# Nanobody substitutions against UPF0235 protein DDW17_04230

The target is the bacterial UPF0235 protein DDW17_04230: MVKIALKVITNAKKREIKMEGSSLKIKLISSPGEGKANQELVNFLSSMFGVKKSEIKIIRGEKERKKLLSLPLDEEVFRRIIEKIQRLQ

The starting nanobody, numbered sequentially like the target, is: DVQLVESGGGLVQAGGSLRVSCAASGRISIGSTIGWFRQAPGKEREFVAAIRLLLGTTYYADSVKGRFTISRDSAKNTVYLQMNSLKPEDTAVYYCAAGEIGDPSDIIRPESYQYWGQGTQVTVSS

The two are predicted to dock like this:
Amino acid sequence: MVKIALKVITNAKKREIKMEGSSLKIKLISSPGEGKANQELVNFLSSMFGVKKSEIKIIRGEKERKKLLSLPLDEEVFRRIIEKIQRLQ
Amino acid sequence: DVQLVESGGGLVQAGGSLRVSCAASGRISIGSTIGWFRQAPGKEREFVAAIRLLLGTTYYADSVKGRFTISRDSAKNTVYLQMNSLKPEDTAVYYCAAGEIGDPSDIIRPESYQYWGQGTQVTVSS
């Protein structure tokens, strides 16, 4: 399990993930509010990291742009995937 | 939008080999999965194999494990299905599909895939 701090940006043209320091910046297409952005966030992370949606937990900041999430990955595996994402972007 | 075009189908004798290709164009997400499905006349479309584009993880139906290999050429934005030791039961139209899929159990489900190709016929004679 890895815990990651992230900042969500809504109303983007396309979904995007970028590591900024020790936190992620994540762009989503959905408008803000009402849980739609959170569902898109979980779906996006699920497909990018290849993990079950049900194992992704929003620990803090459910109604806020700054969130703390739990992913069912080792920190080393998480870091490798992020590095690959950044190289391909 | 994503467009998928299959190629490489044909007629081959049992025991032979064939490689089918799926060329993807448009804005395909790096977090996407590309899957191969097949449909024989009068049967439901069934899962064959899939590959996650970012992670490289592969999935196979039990009926093709050890005979089929899915691979990707990232430079050409193309996914291949190498089919060895072909059997008459492998005769079908082979479809390429793409979707953003997280849960491994959803990889085998056609409903999980948003984009589909037109299909390529593979015929295995005895």

All structures and outcomes here are computed predictions, not experimental measurements.

## 1. D to T at position 103

In the starting design, our first running best, D103 of CDR3 rests against target K52. Does substituting T damage predicted binding? It does, severely, and no reliable bound structure emerges. Negative charge beside this lysine may matter.

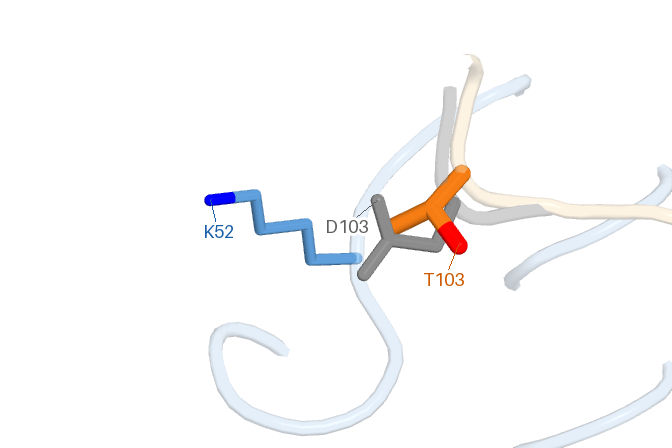
D to T at position 103 beside target K52, with the old side chain gray, the new one orange and target residues blue. Only one of the repeated predictions is pictured each time, with dashes for its possible hydrogen bonds; only those that persist from model to model count as bonds in the text.

## 2. G to T at position 102

G102 of CDR3 grazes target S46, S47, G50 and V51. Does T weaken or strengthen the modelled association? It weakens it greatly, leaving the binder's placement uncertain. A branched side chain may not fit here.

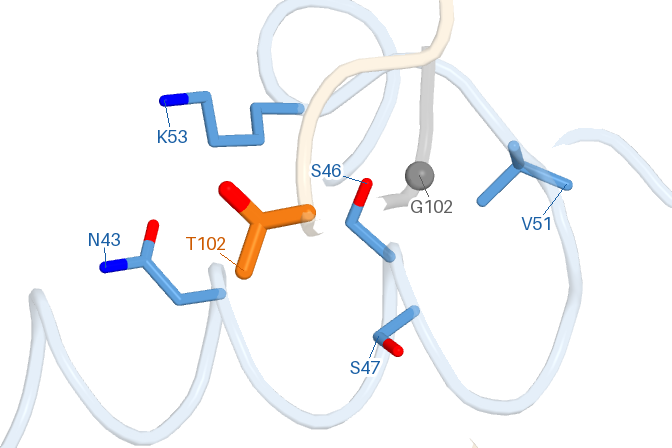
G to T at position 102, with target S46, S47 and V51.

## 3. R to D at position 52

The binder's R52, in CDR2, lies against target loop residue G50. Is D harmful or helpful? Very harmful, apparently, with no dependable complex predicted. Shortening the side chain and reversing its charge could both contribute.

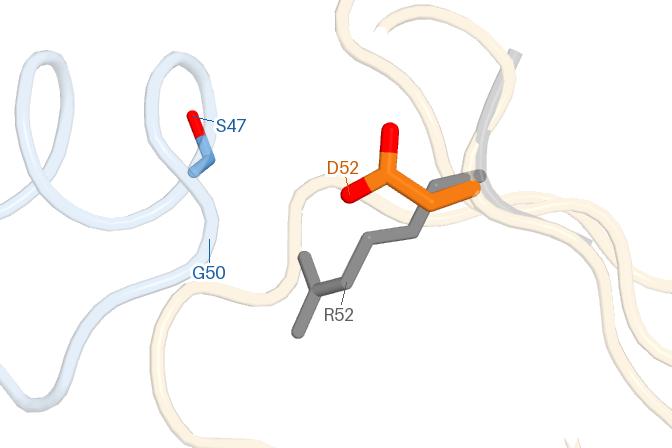
R to D at position 52, overlaid on the earlier design's pose, with target S47 and G50.

## 4. L to S at position 54

L54 of CDR2 contacts target helix residues M48, K84 and I85, and its backbone hydrogen-bonds to K84. True or false: the S mutant is predicted to bind less tightly than the running best. True.

S54 still touches M48 and I85 and hydrogen-bonds to the M48 backbone, but loses K84. Binder G31 and R52 gain hydrogen bonds to target S47. These polar gains probably cannot replace leucine's hydrophobic bulk.

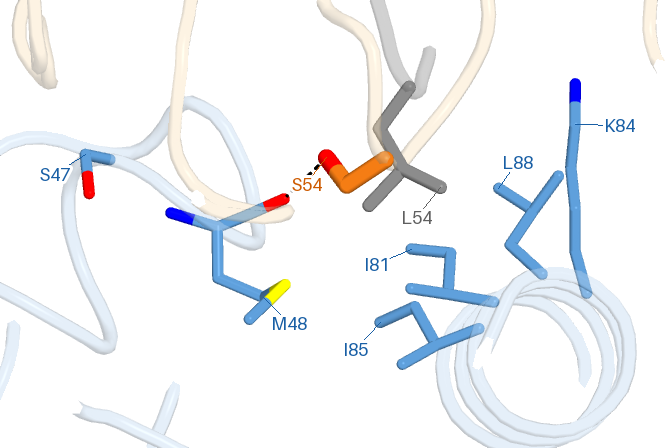
L to S at position 54, with target M48, K84 and I85.

## 5. I to V at position 101

I101 of CDR3 only brushes target S47. Is predicted binding preserved, improved or reduced with V? Preserved, and the running best stands. V101 brushes S47 too, while binder D103 gains a hydrogen bond to the target's K53 backbone. The missing methyl group seems to contribute little.

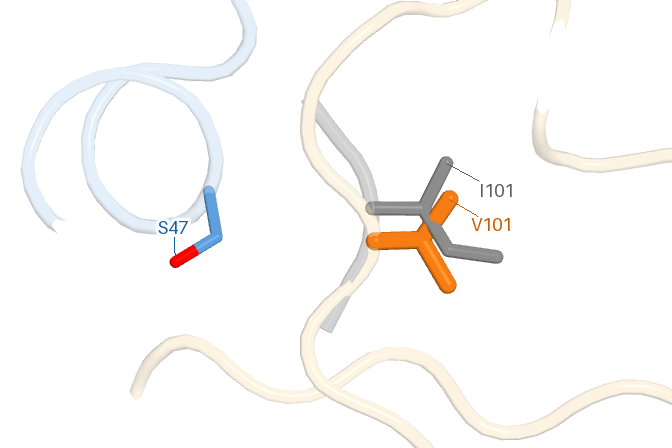
I to V at position 101, with target S47.

## 6. G to Y at position 102

This substitution puts an aromatic ring where glycine skims target S46, S47, G50 and V51. Does it damage modelled binding? It does, badly, and the binder has no trustworthy position. As with threonine, crowding is plausible.

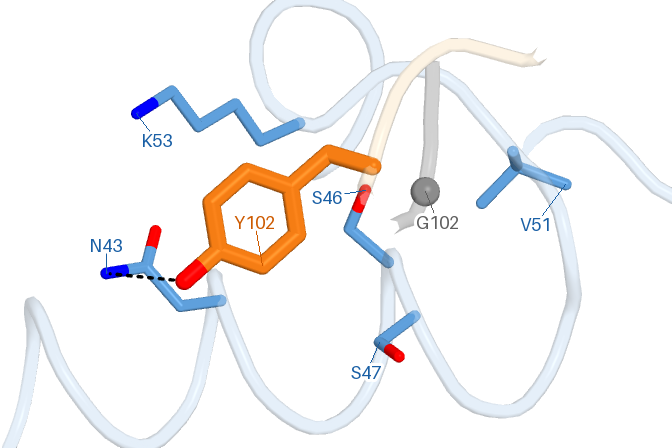
G to Y at position 102, with target S46, S47 and V51.

## 7. L to F at position 55

L55 of CDR2 nestles against the target's hydrophobic F49 and I81. Does F weaken or strengthen the predicted association? It weakens it sharply, with no credible bound arrangement. Both residues are hydrophobic, so the ring's size or shape is the likely problem.

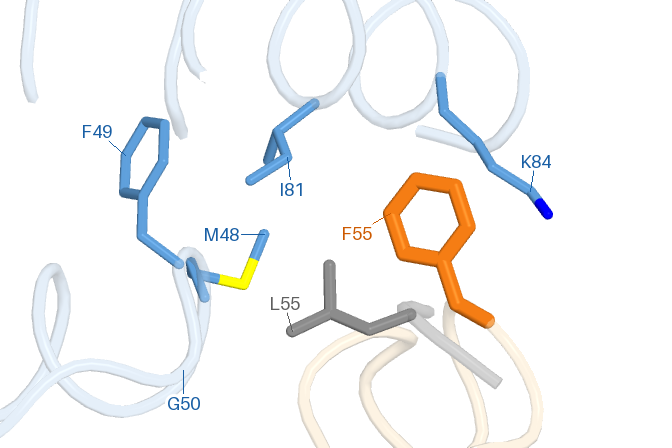
L to F at position 55, with target F49 and I81.

## 8. I to F at position 101

Here a ring replaces the isoleucine at the edge of target S47. Is that harmful or helpful to predicted binding? Neither, apparently, so the isoleucine stays.

F101 lightly touches S46 and S47. The binder's G102 backbone gains a hydrogen bond to target S46, while L55 loses target F49. Position 101 seems peripheral enough to accept different sizes.

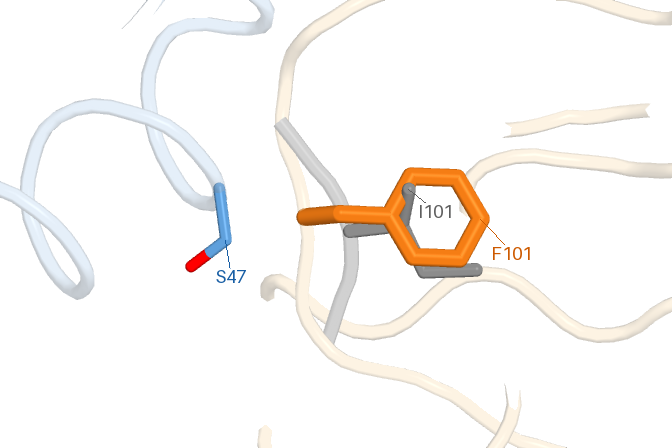
I to F at position 101, with target S47.

## 9. G to A at position 102

Alanine adds just a methyl group to the glycine near target S46, S47, G50 and V51. True or false: this mutant is predicted to bind less tightly than the running best. True, by a wide margin, and the complex cannot be modelled reliably. Either space is extremely tight or the loop needs a backbone conformation that favors glycine.

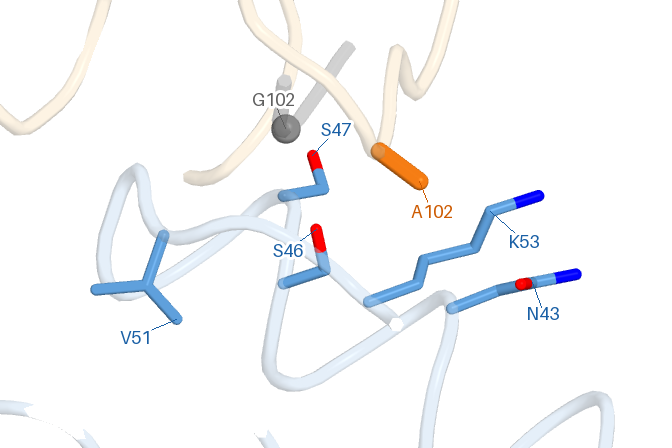
G to A at position 102, with target S46, S47 and V51.

## 10. D to F at position 103

The aspartate against target K52 becomes large and nonpolar. Is computed binding preserved, improved or reduced? Greatly reduced, with no convincing complex. T and F differ widely in size but both lack charge, which suggests that the carboxylate matters.

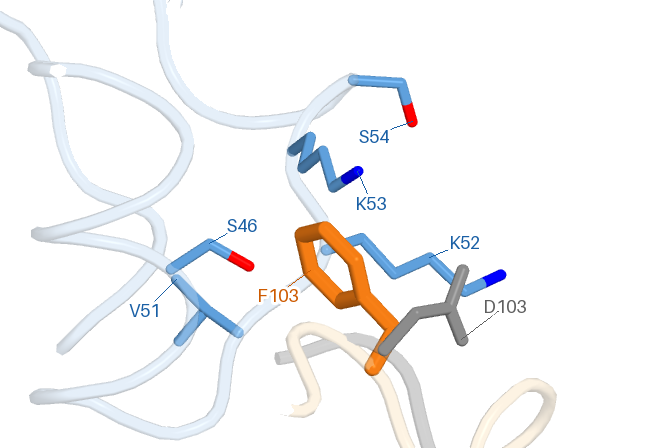
D to F at position 103, overlaid on the earlier design's pose, with target V51, K52 and K53.

## 11. L to T at position 55

Threonine is smaller and more polar than the leucine touching target F49 and I81. Does it damage predicted binding? It does, though less than F. T55 keeps I81 but loses F49. Leucine probably spans this patch without overfilling it.

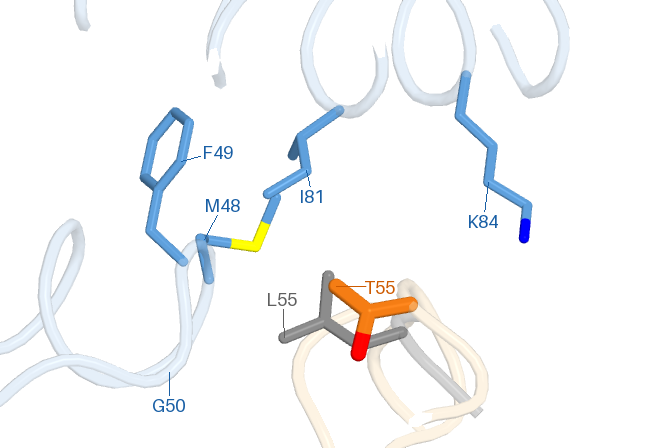
L to T at position 55, with target F49 and I81.

## 12. G to D at position 102

A charged side chain replaces the glycine bordering target S46, S47, G50 and V51. Does it weaken or strengthen the modelled association? It weakens it drastically, leaving the binding geometry unresolved. Uncharged replacements fare similarly, so charge need not be the cause.

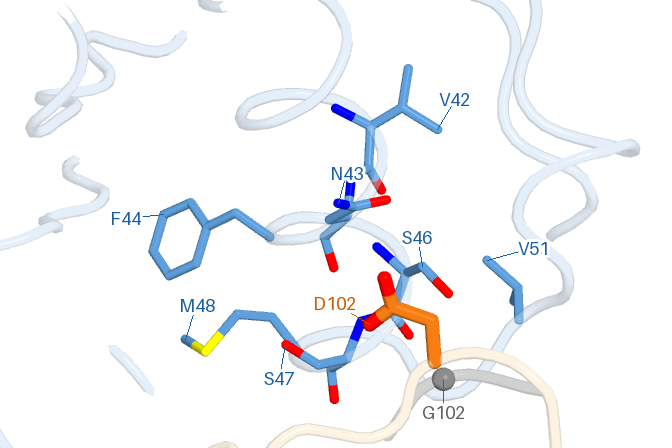
G to D at position 102, overlaid on the earlier design's pose, with target S46, S47 and V51.

## 13. G to V at position 102

The same glycine, close to target S47 and V51, becomes branched and hydrophobic. Is this harmful or helpful? Very harmful, apparently, as the prediction yields no reliable complex. Having a side chain at all seems to be the obstacle.

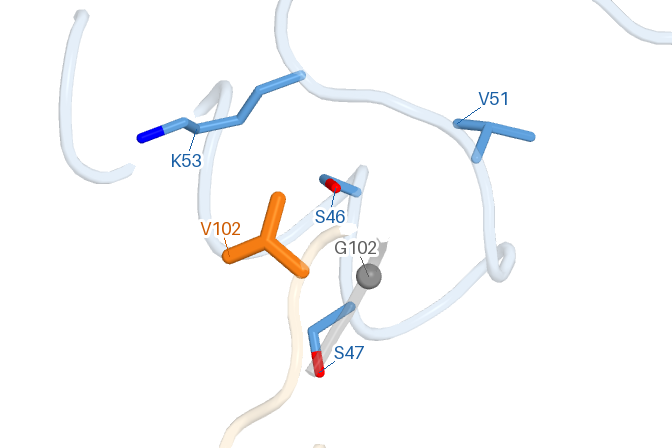
G to V at position 102, with target S46, S47 and V51.

## 14. G to E at position 56

G56 of CDR2 makes no consistent contact with the target. True or false: the E mutant is predicted to bind less tightly than the running best. False; it is expected to bind more tightly and becomes the running best.

E56 just reaches target K84, plausibly adding electrostatic attraction. Binder R52 also gains a hydrogen bond to the target's S47 backbone, and L54 picks up target F49.

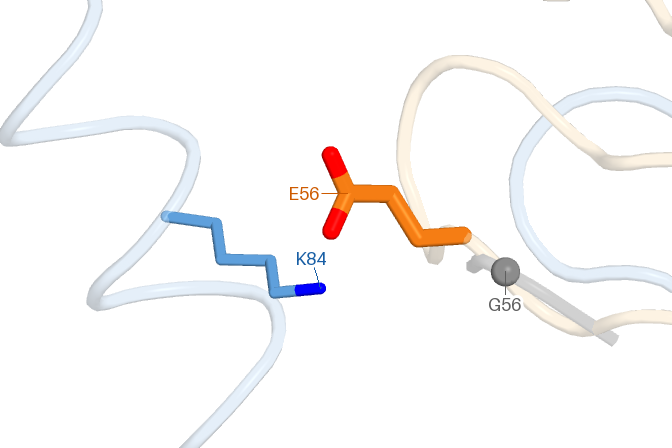
G to E at position 56, with target K84.

## 15. G to D at position 102

With E56 in place, aspartate again replaces the glycine alongside target S46, S47, G50 and V51. Is predicted binding preserved, improved or reduced? Steeply reduced, with no dependable bound structure. The CDR2 substitution does not appear to relax the need for glycine.

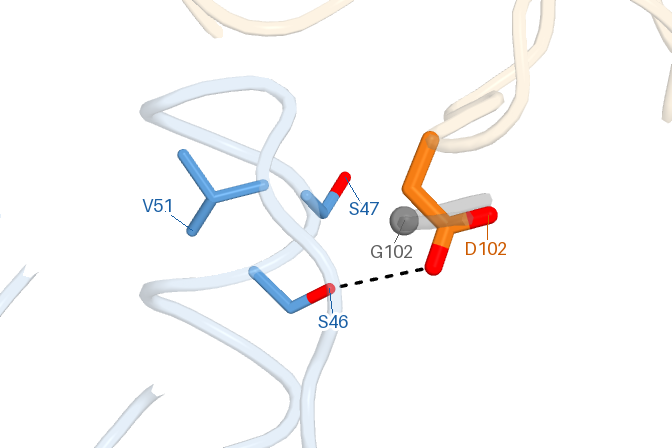
G to D at position 102, with target S46, S47 and V51.

## 16. L to F at position 54

In the running best, L54 contacts target M48 and F49, and its backbone hydrogen-bonds to K84. Does F damage predicted binding? It doesn't; binding improves, and F54 is carried forward with E56.

The ring lies against M48, I81, K84, I85 and L88, and the backbone hydrogen bond survives. Its position no longer contacts F49, and binder R52 loses its bond to S47. Broader hydrophobic coverage likely outweighs these losses, consistent with serine's poorer result.

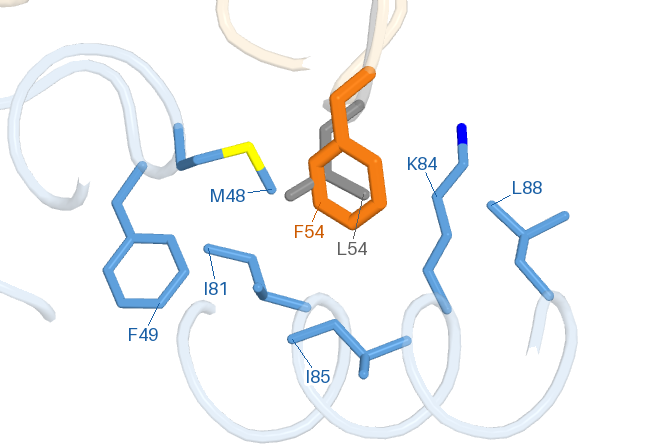
L to F at position 54, with target M48, I81, K84, I85 and L88.

## 17. I to P at position 30

I30 of CDR1 now sits against target F44 and M48. Does P weaken or strengthen the modelled association? It strengthens it, and P30 joins the running best. Proline touches the same residues, so the contacts do not explain the gain. It may stiffen the loop in a suitable shape.

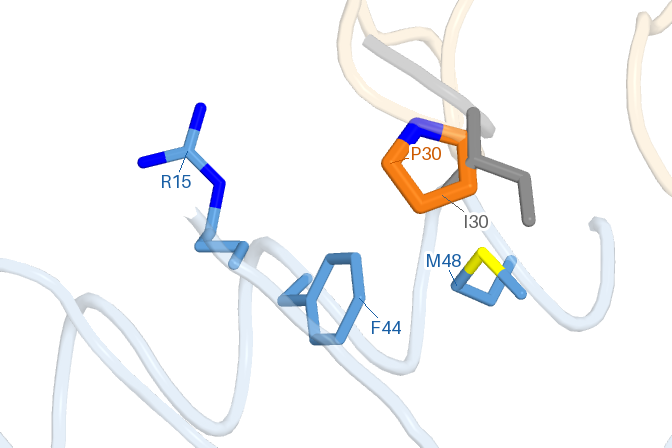
I to P at position 30, with target F44 and M48.

## 18. R to K at position 27

R27 of CDR1 hydrogen-bonds to the backbone of target K13. Is K harmful or helpful to predicted binding? Neither, apparently, and R27 stays. K27 makes no lasting target contact, suggesting that the hydrogen bond is dispensable.

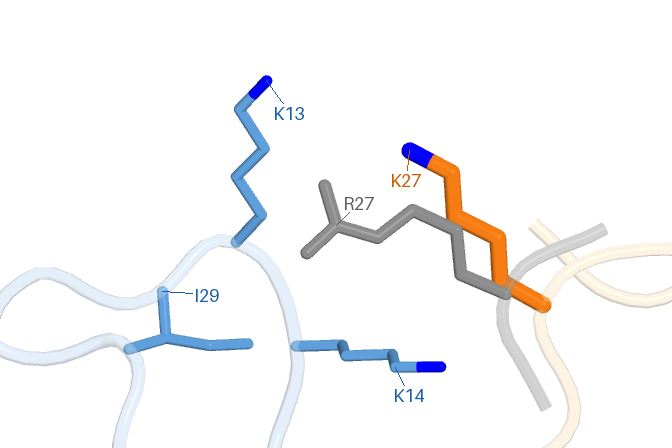
R to K at position 27, with target K13, K14 and I29.

## What this target wants from a binder

The overall best design carries P30, F54 and E56, and is predicted to bind far better than the start, with a confidently modelled interface: DVQLVESGGGLVQAGGSLRVSCAASGRISPGSTIGWFRQAPGKEREFVAAIRLFLETTYYADSVKGRFTISRDSAKNTVYLQMNSLKPEDTAVYYCAAGEIGDPSDIIRPESYQYWGQGTQVTVSS

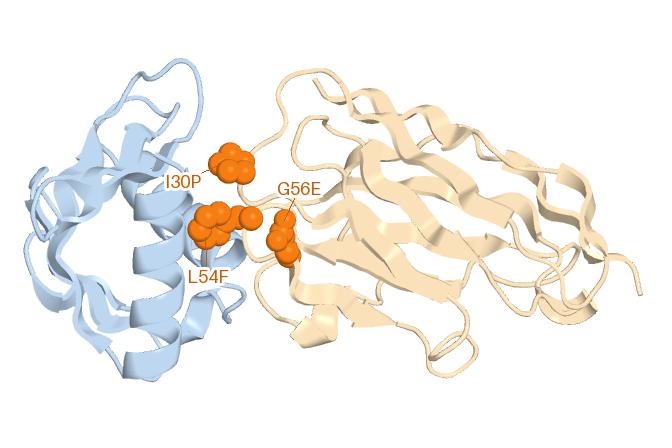
The final complex, with the target pale blue, the binder pale orange and the substituted side chains as orange spheres.

The predictions favor hydrophobic side chains fitted to the target's helices: an aromatic ring at binder position 54 over M48, I81, I85 and L88, leucine at 55 against M48, F49 and I81, and proline at 30 against F44 and M48.

Around that patch, they favor acidic residues facing the target's positive charges. In the final model, binder E56 forms a salt bridge with K84, E100 (never varied) forms one with R15, and D103 rests against K52. They also favor keeping binder R52 beside target G50, and glycine at 102, whose backbone hydrogen-bonds to that of target V51.

Binder positions 27 and 101 tolerate the substitutions tried. The predictions argue against any side chain at 102, removing the acid at 103, an acid at 52, a small polar residue at 54 or 55, and a ring at 55.